# Antibody Fv designs against a Staphylococcaceae LOG family protein

The binder covered a surface of helices, a short strand and neighbouring loops, where many acidic side chains lay among a few hydrophobic ones. The target was a LOG family protein from Staphylococcaceae, possibly a single domain of it. All structures and binding effects described here were predicted by a model, and none was measured experimentally.

Target sequence: MELGQACIALPGGPGTLEEITEVISWTGVGKNDSPCIFYNINSYYHPMENMYDDMVKNGFLTITDREKTLFSNSLDSIEEFISNYEKPVVRSYK

Starting Fv: VH: EVQLVESGGGLVQPKGSLKLSCATSGFKFKVYSMHWVRQAPGKDLEWVARINNKERNSATYYAASVKDRITISRDDSQSMLYLEMNSLRSEDTAMYYCVRGPFGGYSLKGEFWGQGTTLTVSS VL: EIQMTQTTSSLSASLGDRVTISCRASQDIRNSVNWYQQQPDGAVKLLIYYTDVLQSGVPSRFSGSGSGTDYSLTITNLEQEDIATYFCQQIYSDVPTFGGGTKLEIK

Co-folded model of the target and the binder:
Amino acid sequence: MELGQACIALPGGPGTLEEITEVISWTGVGKNDSPCIFYNINSYYHPMENMYDDMVKNGFLTITDREKTLFSNSLDSIEEFISNYEKPVVRSYK
Amino acid sequence: EVQLVESGGGLVQPKGSLKLSCATSGFKFKVYSMHWVRQAPGKDLEWVARINNKERNSATYYAASVKDRITISRDDSQSMLYLEMNSLRSEDTAMYYCVRGPFGGYSLKGEFWGQGTTLTVSS
Amino acid sequence: EIQMTQTTSSLSASLGDRVTISCRASQDIRNSVNWYQQQPDGAVKLLIYYTDVLQSGVPSRFSGSGSGTDYSLTITNLEQEDIATYFCQQIYSDVPTFGGGTKLEIK
Repeated sequence: MELGQACIALPGGPGTLEEITEVISWTGVGKNDSPCIFYNINSYYHPMENMYDDMVKNGFLTITDREKTLFSNSLDSIEEFISNYEKPVVRSYK
Repeated sequence: EVQLVESGGGLVQPKGSLKLSCATSGFKFKVYSMHWVRQAPGKDLEWVARINNKERNSATYYAASVKDRITISRDDSQSMLYLEMNSLRSEDTAMYYCVRGPFGGYSLKGEFWGQGTTLTVSS
Repeated sequence: EIQMTQTTSSLSASLGDRVTISCRASQDIRNSVNWYQQQPDGAVKLLIYYTDVLQSGVPSRFSGSGSGTDYSLTITNLEQEDIATYFCQQIYSDVPTFGGGTKLEIK
């Protein structure tokens, strides 16, 4: 489910995961400017949160790209995240 | 405008106690994790404690050097952060900073710092 | 815990100069380094995070670089307001640690 300039995954099955992880992947190559949120009701997305944090620790995801995805069950947190969202910086390597 | 204002520092006898406060404004305090960082005169910055937001059950974490003598707490209704310190020692003499970390993370990426409040432990 | 070492404790330079401040970690910290500016009055500001990402509102004359255990902060076109102490910080581990700082003076 998307809310204006945000992509929000409600608890769901494999199709939901495919959709939001695709949008998150586009952030790293500059094709997505929107914040991505896992709406983490009843800790449903806690395993995904752990996986994304592990990606950072293993060098598969930069901390700046990790910061563009929120795991939260709080609408106040989601509103704050969207309100303060900064467009991803695309890096150039030679 | 994000503001963090520390208070409650002063001169304290060894083995005494003190409670530091940080008044915050200009952001939704209740959704952020908060930190205390200190700096003894002429020394390095030292992380002291973290308290997570309400969504993460306001879980608390402490540096080994201060564990069991310090309690970090928060009052989300007043947008206040606290640091209660007991059994004070000379090495606790420092400037104490209230720090707001990044949204959504637990590590100390200190985006906003207060001006600090000084605690001096006399002999 | 992870130690951060800034071997240069004090540095003097002229206005307009380019300076580089170094920081070494006791282990690979996978670019999880932040840089802070501390003014003489004690005020602290984040300059650079995750090795080379410039914090919002920080002038582009500040930049960061490095990898593995070795990291640097570079300031070009030095200005009077740059008189400060500069600290590196690792956030790779759950216990964040800071370098000893490098005091920059303008002569």

Residues are numbered sequentially along each chain, without an antibody numbering scheme. Each candidate was made from the current lead, initially the starting Fv, and compared with it.

1. The heavy-chain replacement p.Lys30Ser, in CDR-H1, left the predicted likelihood of binding about the same. Lys30 had packed against target Asp76 and formed a salt bridge with it, whereas the short, neutral serine kept no steady contact. Heavy-chain Phe103 also lost its packing on target Leu70. The salt bridge appeared dispensable, and the current lead was kept.

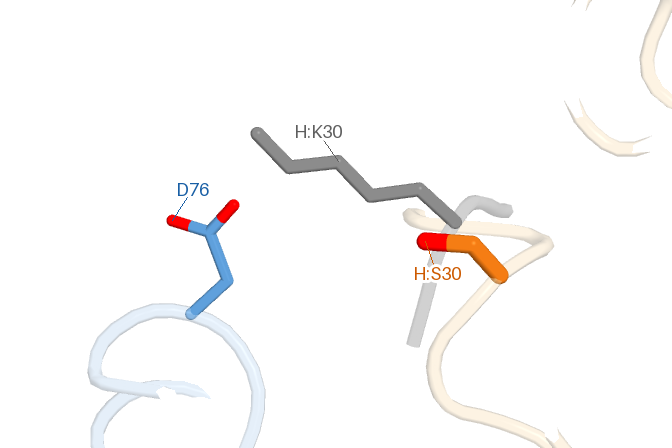
Heavy-chain p.Lys30Ser beside target Asp76, with the old side chain in gray, the new one in orange and target residues in blue. In every panel, a dashed line is a polar contact in that particular model; the text counts only contacts that most of the models share.

2. With heavy-chain p.Lys109Arg, in CDR-H3, the design was more likely to bind, by the model, and became the current lead. Both residues formed a salt bridge with target Glu67. Elsewhere, heavy-chain Glu55 gained a hydrogen bond to target Ser77, and heavy-chain Tyr106 packed against target Arg66. Arginine's longer reach and broader charged group may have suited this acidic surface better.

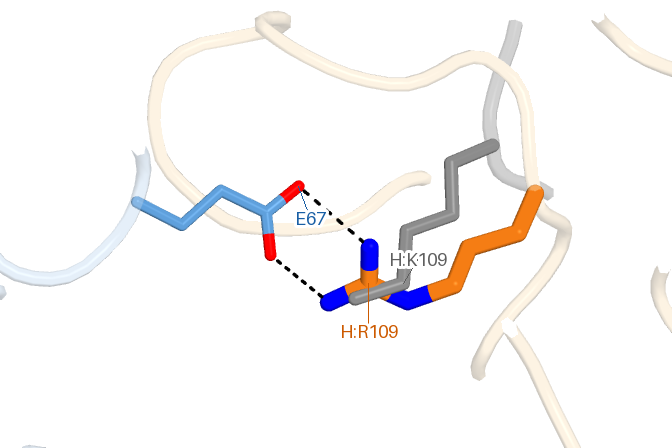
Heavy-chain p.Lys109Arg with target Glu67.

3. Light-chain p.Arg30Asn, in CDR-L1, made no appreciable difference to predicted binding. Arg30 had donated a hydrogen bond to the backbone of target Lys57, while the shorter asparagine had no stable partner. That bond seemed to contribute little, and the replacement was not carried forward.

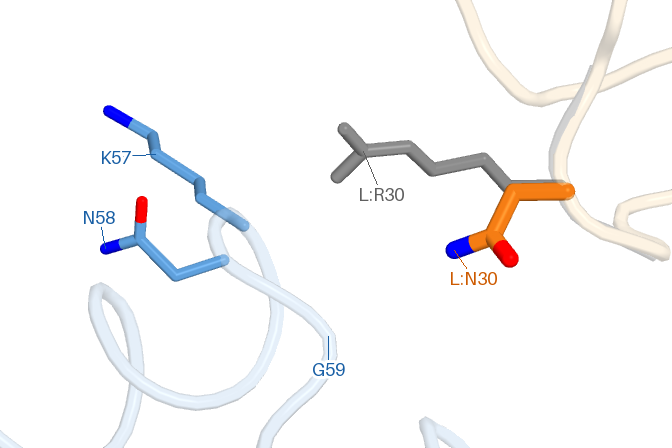
Light-chain p.Arg30Asn with target Lys57, Asn58 and Gly59.

4. Pairing heavy-chain p.Arg56Pro in CDR-H2 with p.Phe103Tyr in CDR-H3 made the design far less likely to bind, by the model. Arg56 had formed a salt bridge with target Glu49, and Phe103 had rested on target Leu70, Ser77, Glu80 and Phe81. The candidate could not be placed reliably on the target, so its contacts were unknown. Proline removed a charge and restricted the backbone, while tyrosine added a hydroxyl at a partly hydrophobic patch. Either could have been responsible, and both were dropped.

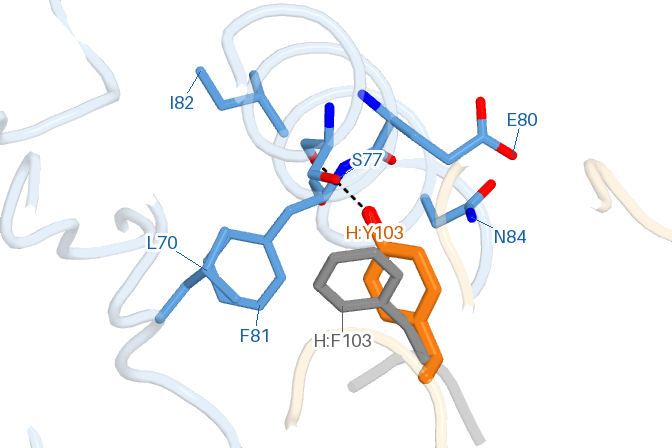
Heavy-chain p.Phe103Tyr with target Leu70, Ser77, Glu80, Phe81, Ile82 and Asn84.

5. After heavy-chain p.Ser107Arg, in CDR-H3, the model rated binding about as likely as before. Ser107 had only grazed target Glu67, and arginine found no lasting contact despite its complementary charge. Heavy-chain Tyr106 also lost its packing on target Arg66. The current lead stayed in place.

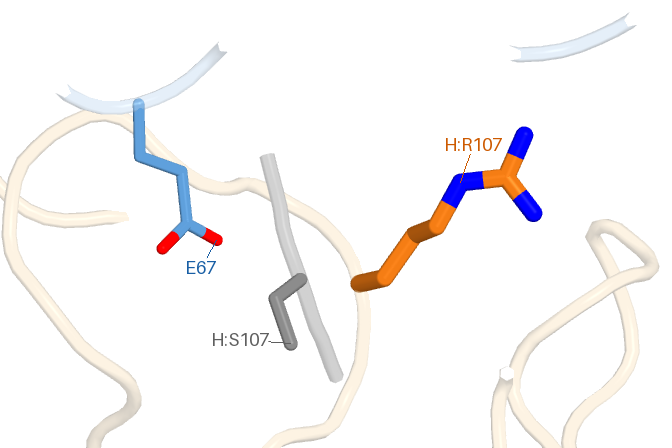
Heavy-chain p.Ser107Arg near target Glu67.

6. Heavy-chain p.Val31Tyr in CDR-H1, together with p.Phe103Leu in CDR-H3, gave a design that was far more likely to bind, by the model. Val31 had packed on target Asp76, Ser77 and Glu80. Tyr31 packed on target Ser74, Asp76 and Ser77 and hydrogen-bonded to Ser74, plausibly a better match for this polar stretch. Leu103 kept the phenylalanine's contacts with target Leu70, Glu80 and Phe81, but not Ser77.

The pose also shifted. Heavy-chain Arg56 gained a salt bridge with target Asp53 while approaching the like charge of target Arg66, and heavy-chain Tyr106 packed on target Ile63. Heavy-chain Lys28 and Lys30 lost salt bridges with target Glu79 and Asp76, respectively. Neither replacement could be credited alone, and both entered the current lead.

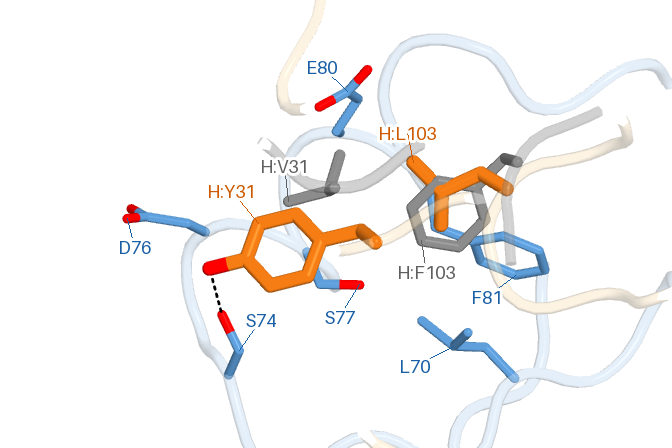
Heavy-chain p.Val31Tyr and p.Phe103Leu with target Leu70, Ser74, Asp76, Ser77, Glu80 and Phe81.

7. Predicted binding was essentially unchanged by light-chain p.Arg30Asp. In the shifted pose, this CDR-L1 arginine had hydrogen-bonded to the backbone of target Gly59 and packed on target Thr62. Aspartate kept only the packing, while heavy-chain Tyr106 gained a hydrogen bond to target Asp53. Light-chain position 30 thus seemed indifferent to charge, and the current lead kept its arginine.

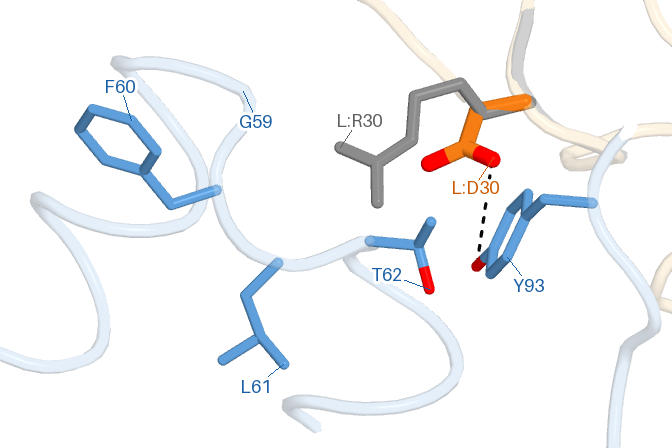
Light-chain p.Arg30Asp with target Gly59, Phe60, Leu61, Thr62 and Tyr93.

8. Heavy-chain p.Arg56Tyr, in CDR-H2, left the design much less likely to bind, by the model, and was discarded. Arg56 had formed salt bridges with target Glu49 and Asp53. Tyrosine packed on Glu49 and hydrogen-bonded to it and to target Arg66, but these neutral contacts apparently could not replace a positive charge between two acids. Heavy-chain Ser107, light-chain Tyr49 and light-chain Tyr50 also lost contacts with target Ile63, Thr64 and Thr62, respectively.

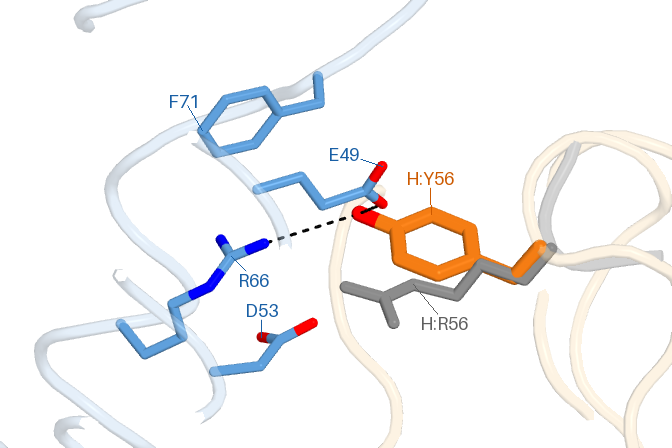
Heavy-chain p.Arg56Tyr with target Glu49, Asp53, Arg66 and Phe71.

9. The model judged a candidate with heavy-chain p.Asn53Asp and p.Arg56Tyr, both in CDR-H2, far less likely to bind. Neither residue at heavy-chain position 53 held a steady target contact. Tyr56 traded the two salt bridges for packing and a hydrogen bond with target Glu49, and light-chain Tyr49 left target Thr64. Since p.Arg56Tyr alone had caused a large predicted drop, this result said little about the aspartate. The pair was not retained.

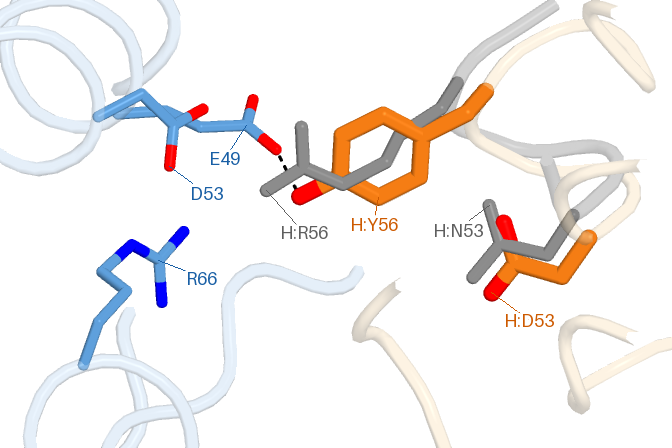
Heavy-chain p.Asn53Asp and p.Arg56Tyr with target Glu49, Asp53 and Arg66.

10. With heavy-chain p.Gly105Ser, in CDR-H3, binding became much less likely in the model. Glycine had scarcely met target Glu67, whereas serine packed against it and formed a hydrogen bond. Heavy-chain Arg109 gained a salt bridge to the same glutamate, and heavy-chain Lys28 packed on target Glu80. However, heavy-chain Tyr106 and Ser107 lost their backbone hydrogen bonds to Glu67, and heavy-chain Arg56 lost its bridge to target Asp53. Glycine probably allowed the loop to present its backbone to Glu67, and it stayed in the current lead.

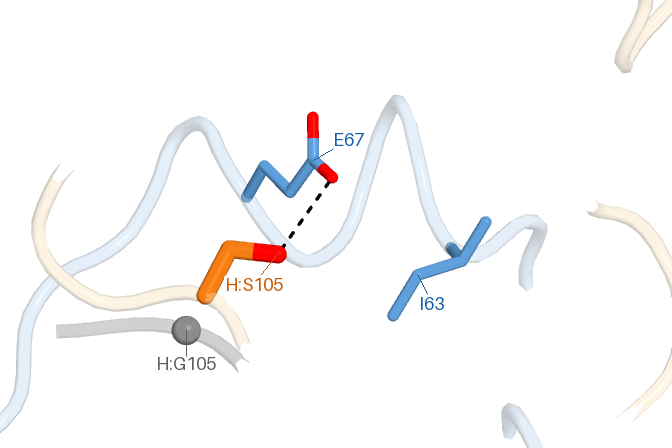
Heavy-chain p.Gly105Ser with target Ile63 and Glu67.

11. Heavy-chain p.Lys28Arg, in CDR-H1, was about as likely to bind as the current lead, by the model. Lysine had only brushed target Asp76 and Glu80. Arginine packed on Asp76, formed a salt bridge with it and hydrogen-bonded to its backbone. As in the first candidate, charge pairing with Asp76 seemed to matter little, and the replacement was not adopted.

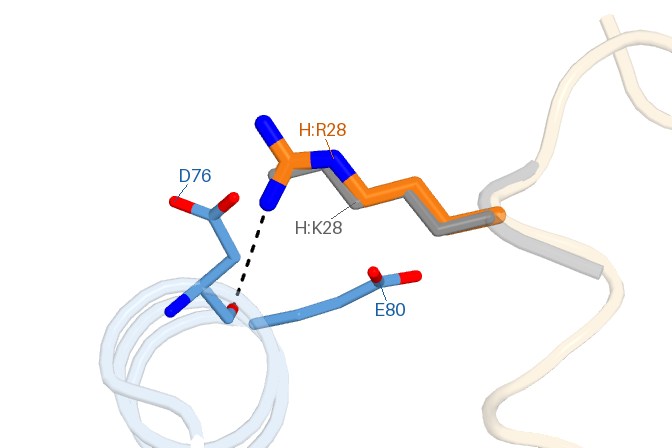
Heavy-chain p.Lys28Arg with target Asp76 and Glu80.

12. The prediction hardly moved with heavy-chain p.Leu103Pro, in CDR-H3. Leucine had packed on target Leu70, Glu80 and Phe81, while proline lay against target Phe81 and Asn84. Heavy-chain Tyr31 gave up packing on target Ser74 but gained contacts with Asp76 and Glu80. Heavy-chain Glu55 lost its bond to the target Asn73 backbone, and heavy-chain Arg56 lost its bridge to target Glu49. A compact nonpolar residue against Phe81 may have been sufficient, but the current lead kept leucine.

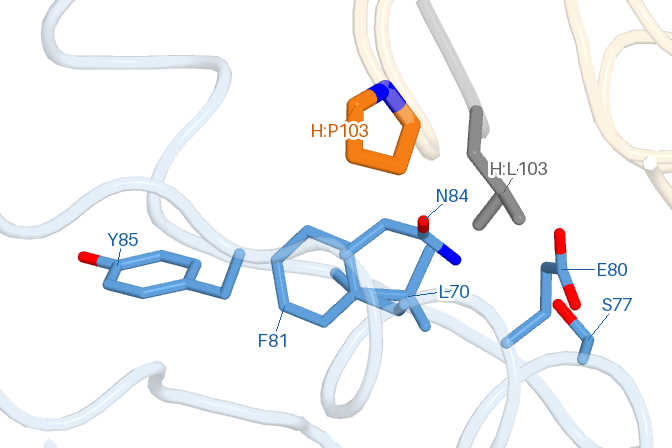
Heavy-chain p.Leu103Pro with target Leu70, Ser77, Glu80, Phe81, Asn84 and Tyr85.

13. Heavy-chain p.Pro102Leu, also in CDR-H3, made the design far less likely to bind, by the model, and was set aside. Both residues packed on target Glu67, so the local contact did not explain the drop. Heavy-chain Glu111 came near the like charge of target Glu86, light-chain Tyr49 left target Thr64, and light-chain Tyr50 lost hydrogen bonds to target Thr62 and Asp65. Proline may have held the loop in a shape that let both chains settle on the target.

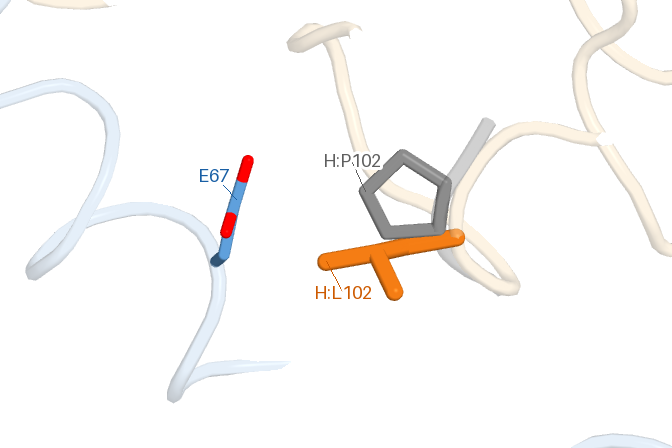
Heavy-chain p.Pro102Leu with target Glu67.

14. A candidate carrying heavy-chain p.Glu55Ser, in CDR-H2, was less likely to bind, by the model. Glutamate had packed on target Ser72 and hydrogen-bonded to it and to the Asn73 backbone. Serine, probably too short to reach them, made only glancing contact with target His46 and Glu49. Heavy-chain Leu103 gained packing on target Ser77, but heavy-chain Tyr31 and Tyr32 and light-chain Tyr49 each lost packing. Glu55 was kept.

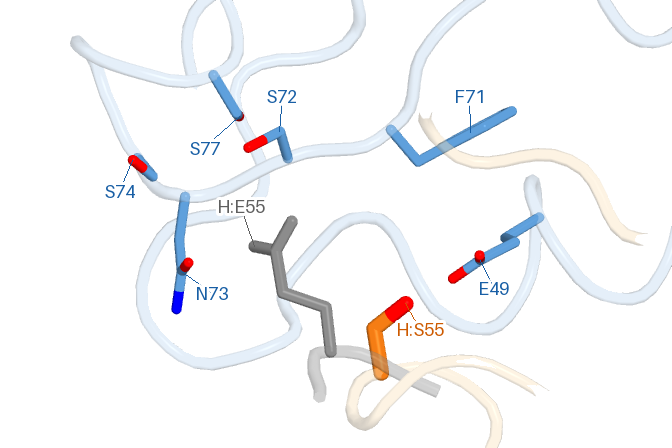
Heavy-chain p.Glu55Ser with target Glu49, Phe71, Ser72, Asn73, Ser74 and Ser77.

15. Combining heavy-chain p.Arg56Trp in CDR-H2 with light-chain p.Tyr50Asn in CDR-L2 sharply lowered the modelled likelihood of binding. Tryptophan formed neither of the arginine's salt bridges and only skimmed target Glu49, Asp53 and Arg66. Tyr50 had made hydrogen bonds and packing contacts across target Thr62, Thr64, Asp65 and Arg91, of which asparagine kept only the packing on Thr64. Heavy-chain Ser107 and light-chain Ile91 also left target Ile63. The two effects could not be separated, and neither replacement was kept.

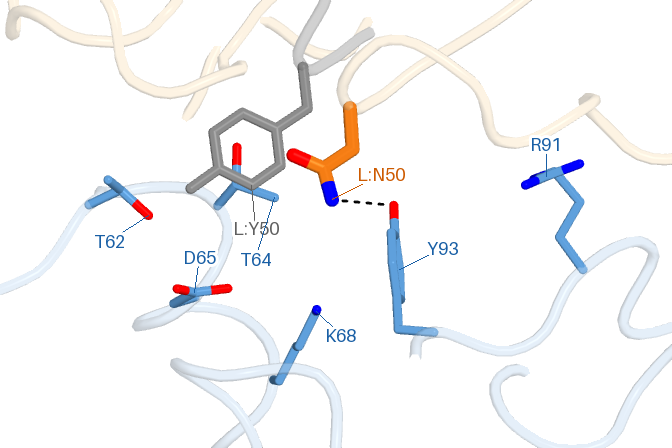
Light-chain p.Tyr50Asn with target Thr62, Thr64, Asp65, Lys68, Arg91 and Tyr93.

16. On its own, heavy-chain p.Asn53Asp in CDR-H2 made the design more likely to bind, by the model, and it joined the current lead. Neither asparagine nor aspartate contacted the target steadily, so the effect was presumably indirect. Heavy-chain Arg56 gave up its bridge to target Asp53, moved away from target Arg66 and hydrogen-bonded to the target Phe71 backbone. Heavy-chain Arg109 gained a salt bridge with target Glu86, and light-chain Tyr50 packed on target Val89, while light-chain Tyr49 left target Thr64. The new negative charge may have helped to reorient the nearby Arg56.

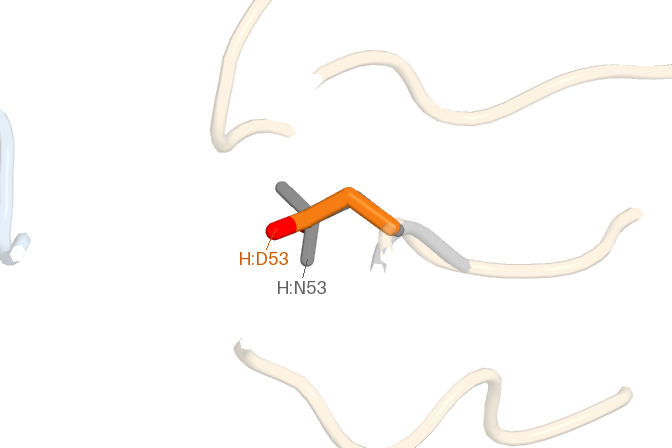
Heavy-chain p.Asn53Asp, with no target residue close enough to be drawn.

Candidate 16 was the best design overall. It carried heavy-chain p.Val31Tyr, p.Asn53Asp, p.Phe103Leu and p.Lys109Arg with an unchanged light chain. By the model, it was far more likely to bind than the starting Fv, and its interface was predicted with confidence.

Final Fv: VH: EVQLVESGGGLVQPKGSLKLSCATSGFKFKYYSMHWVRQAPGKDLEWVARINDKERNSATYYAASVKDRITISRDDSQSMLYLEMNSLRSEDTAMYYCVRGPLGGYSLRGEFWGQGTTLTVSS VL: EIQMTQTTSSLSASLGDRVTISCRASQDIRNSVNWYQQQPDGAVKLLIYYTDVLQSGVPSRFSGSGSGTDYSLTITNLEQEDIATYFCQQIYSDVPTFGGGTKLEIK

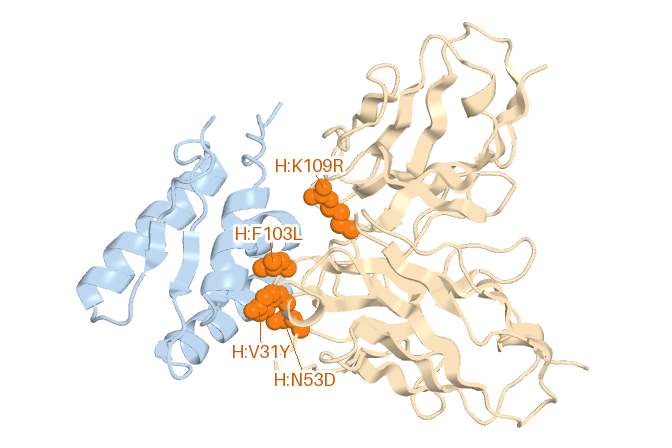
The whole final complex, with the target in pale blue, the binder in pale orange and side chains that differ from the start as orange spheres.

Against this target, the predictions favored heavy-chain Arg56 beside target Glu49, Glu55 reaching target Ser72 and Asn73, and Asp53 in the same loop. In CDR-H3 they favored Pro102 and Gly105, which probably shaped the backbone around target Glu67, and arginine at position 109 near the target's glutamates. Heavy-chain Tyr31 on the polar stretch from target Ser74 to Ser77 was favored jointly with Leu103 on target Leu70 and Phe81, where proline was also tolerated. Light-chain Tyr50 covered target Thr64, Val89 and Arg91, although its contribution was never isolated.

The predictions argued against replacing heavy-chain Arg56 with a neutral ring, shortening Glu55, or altering Pro102 or Gly105, even for a new hydrogen bond. Adjusting charged contacts at heavy-chain positions 28, 30 and 107 or light-chain position 30 offered little predicted benefit.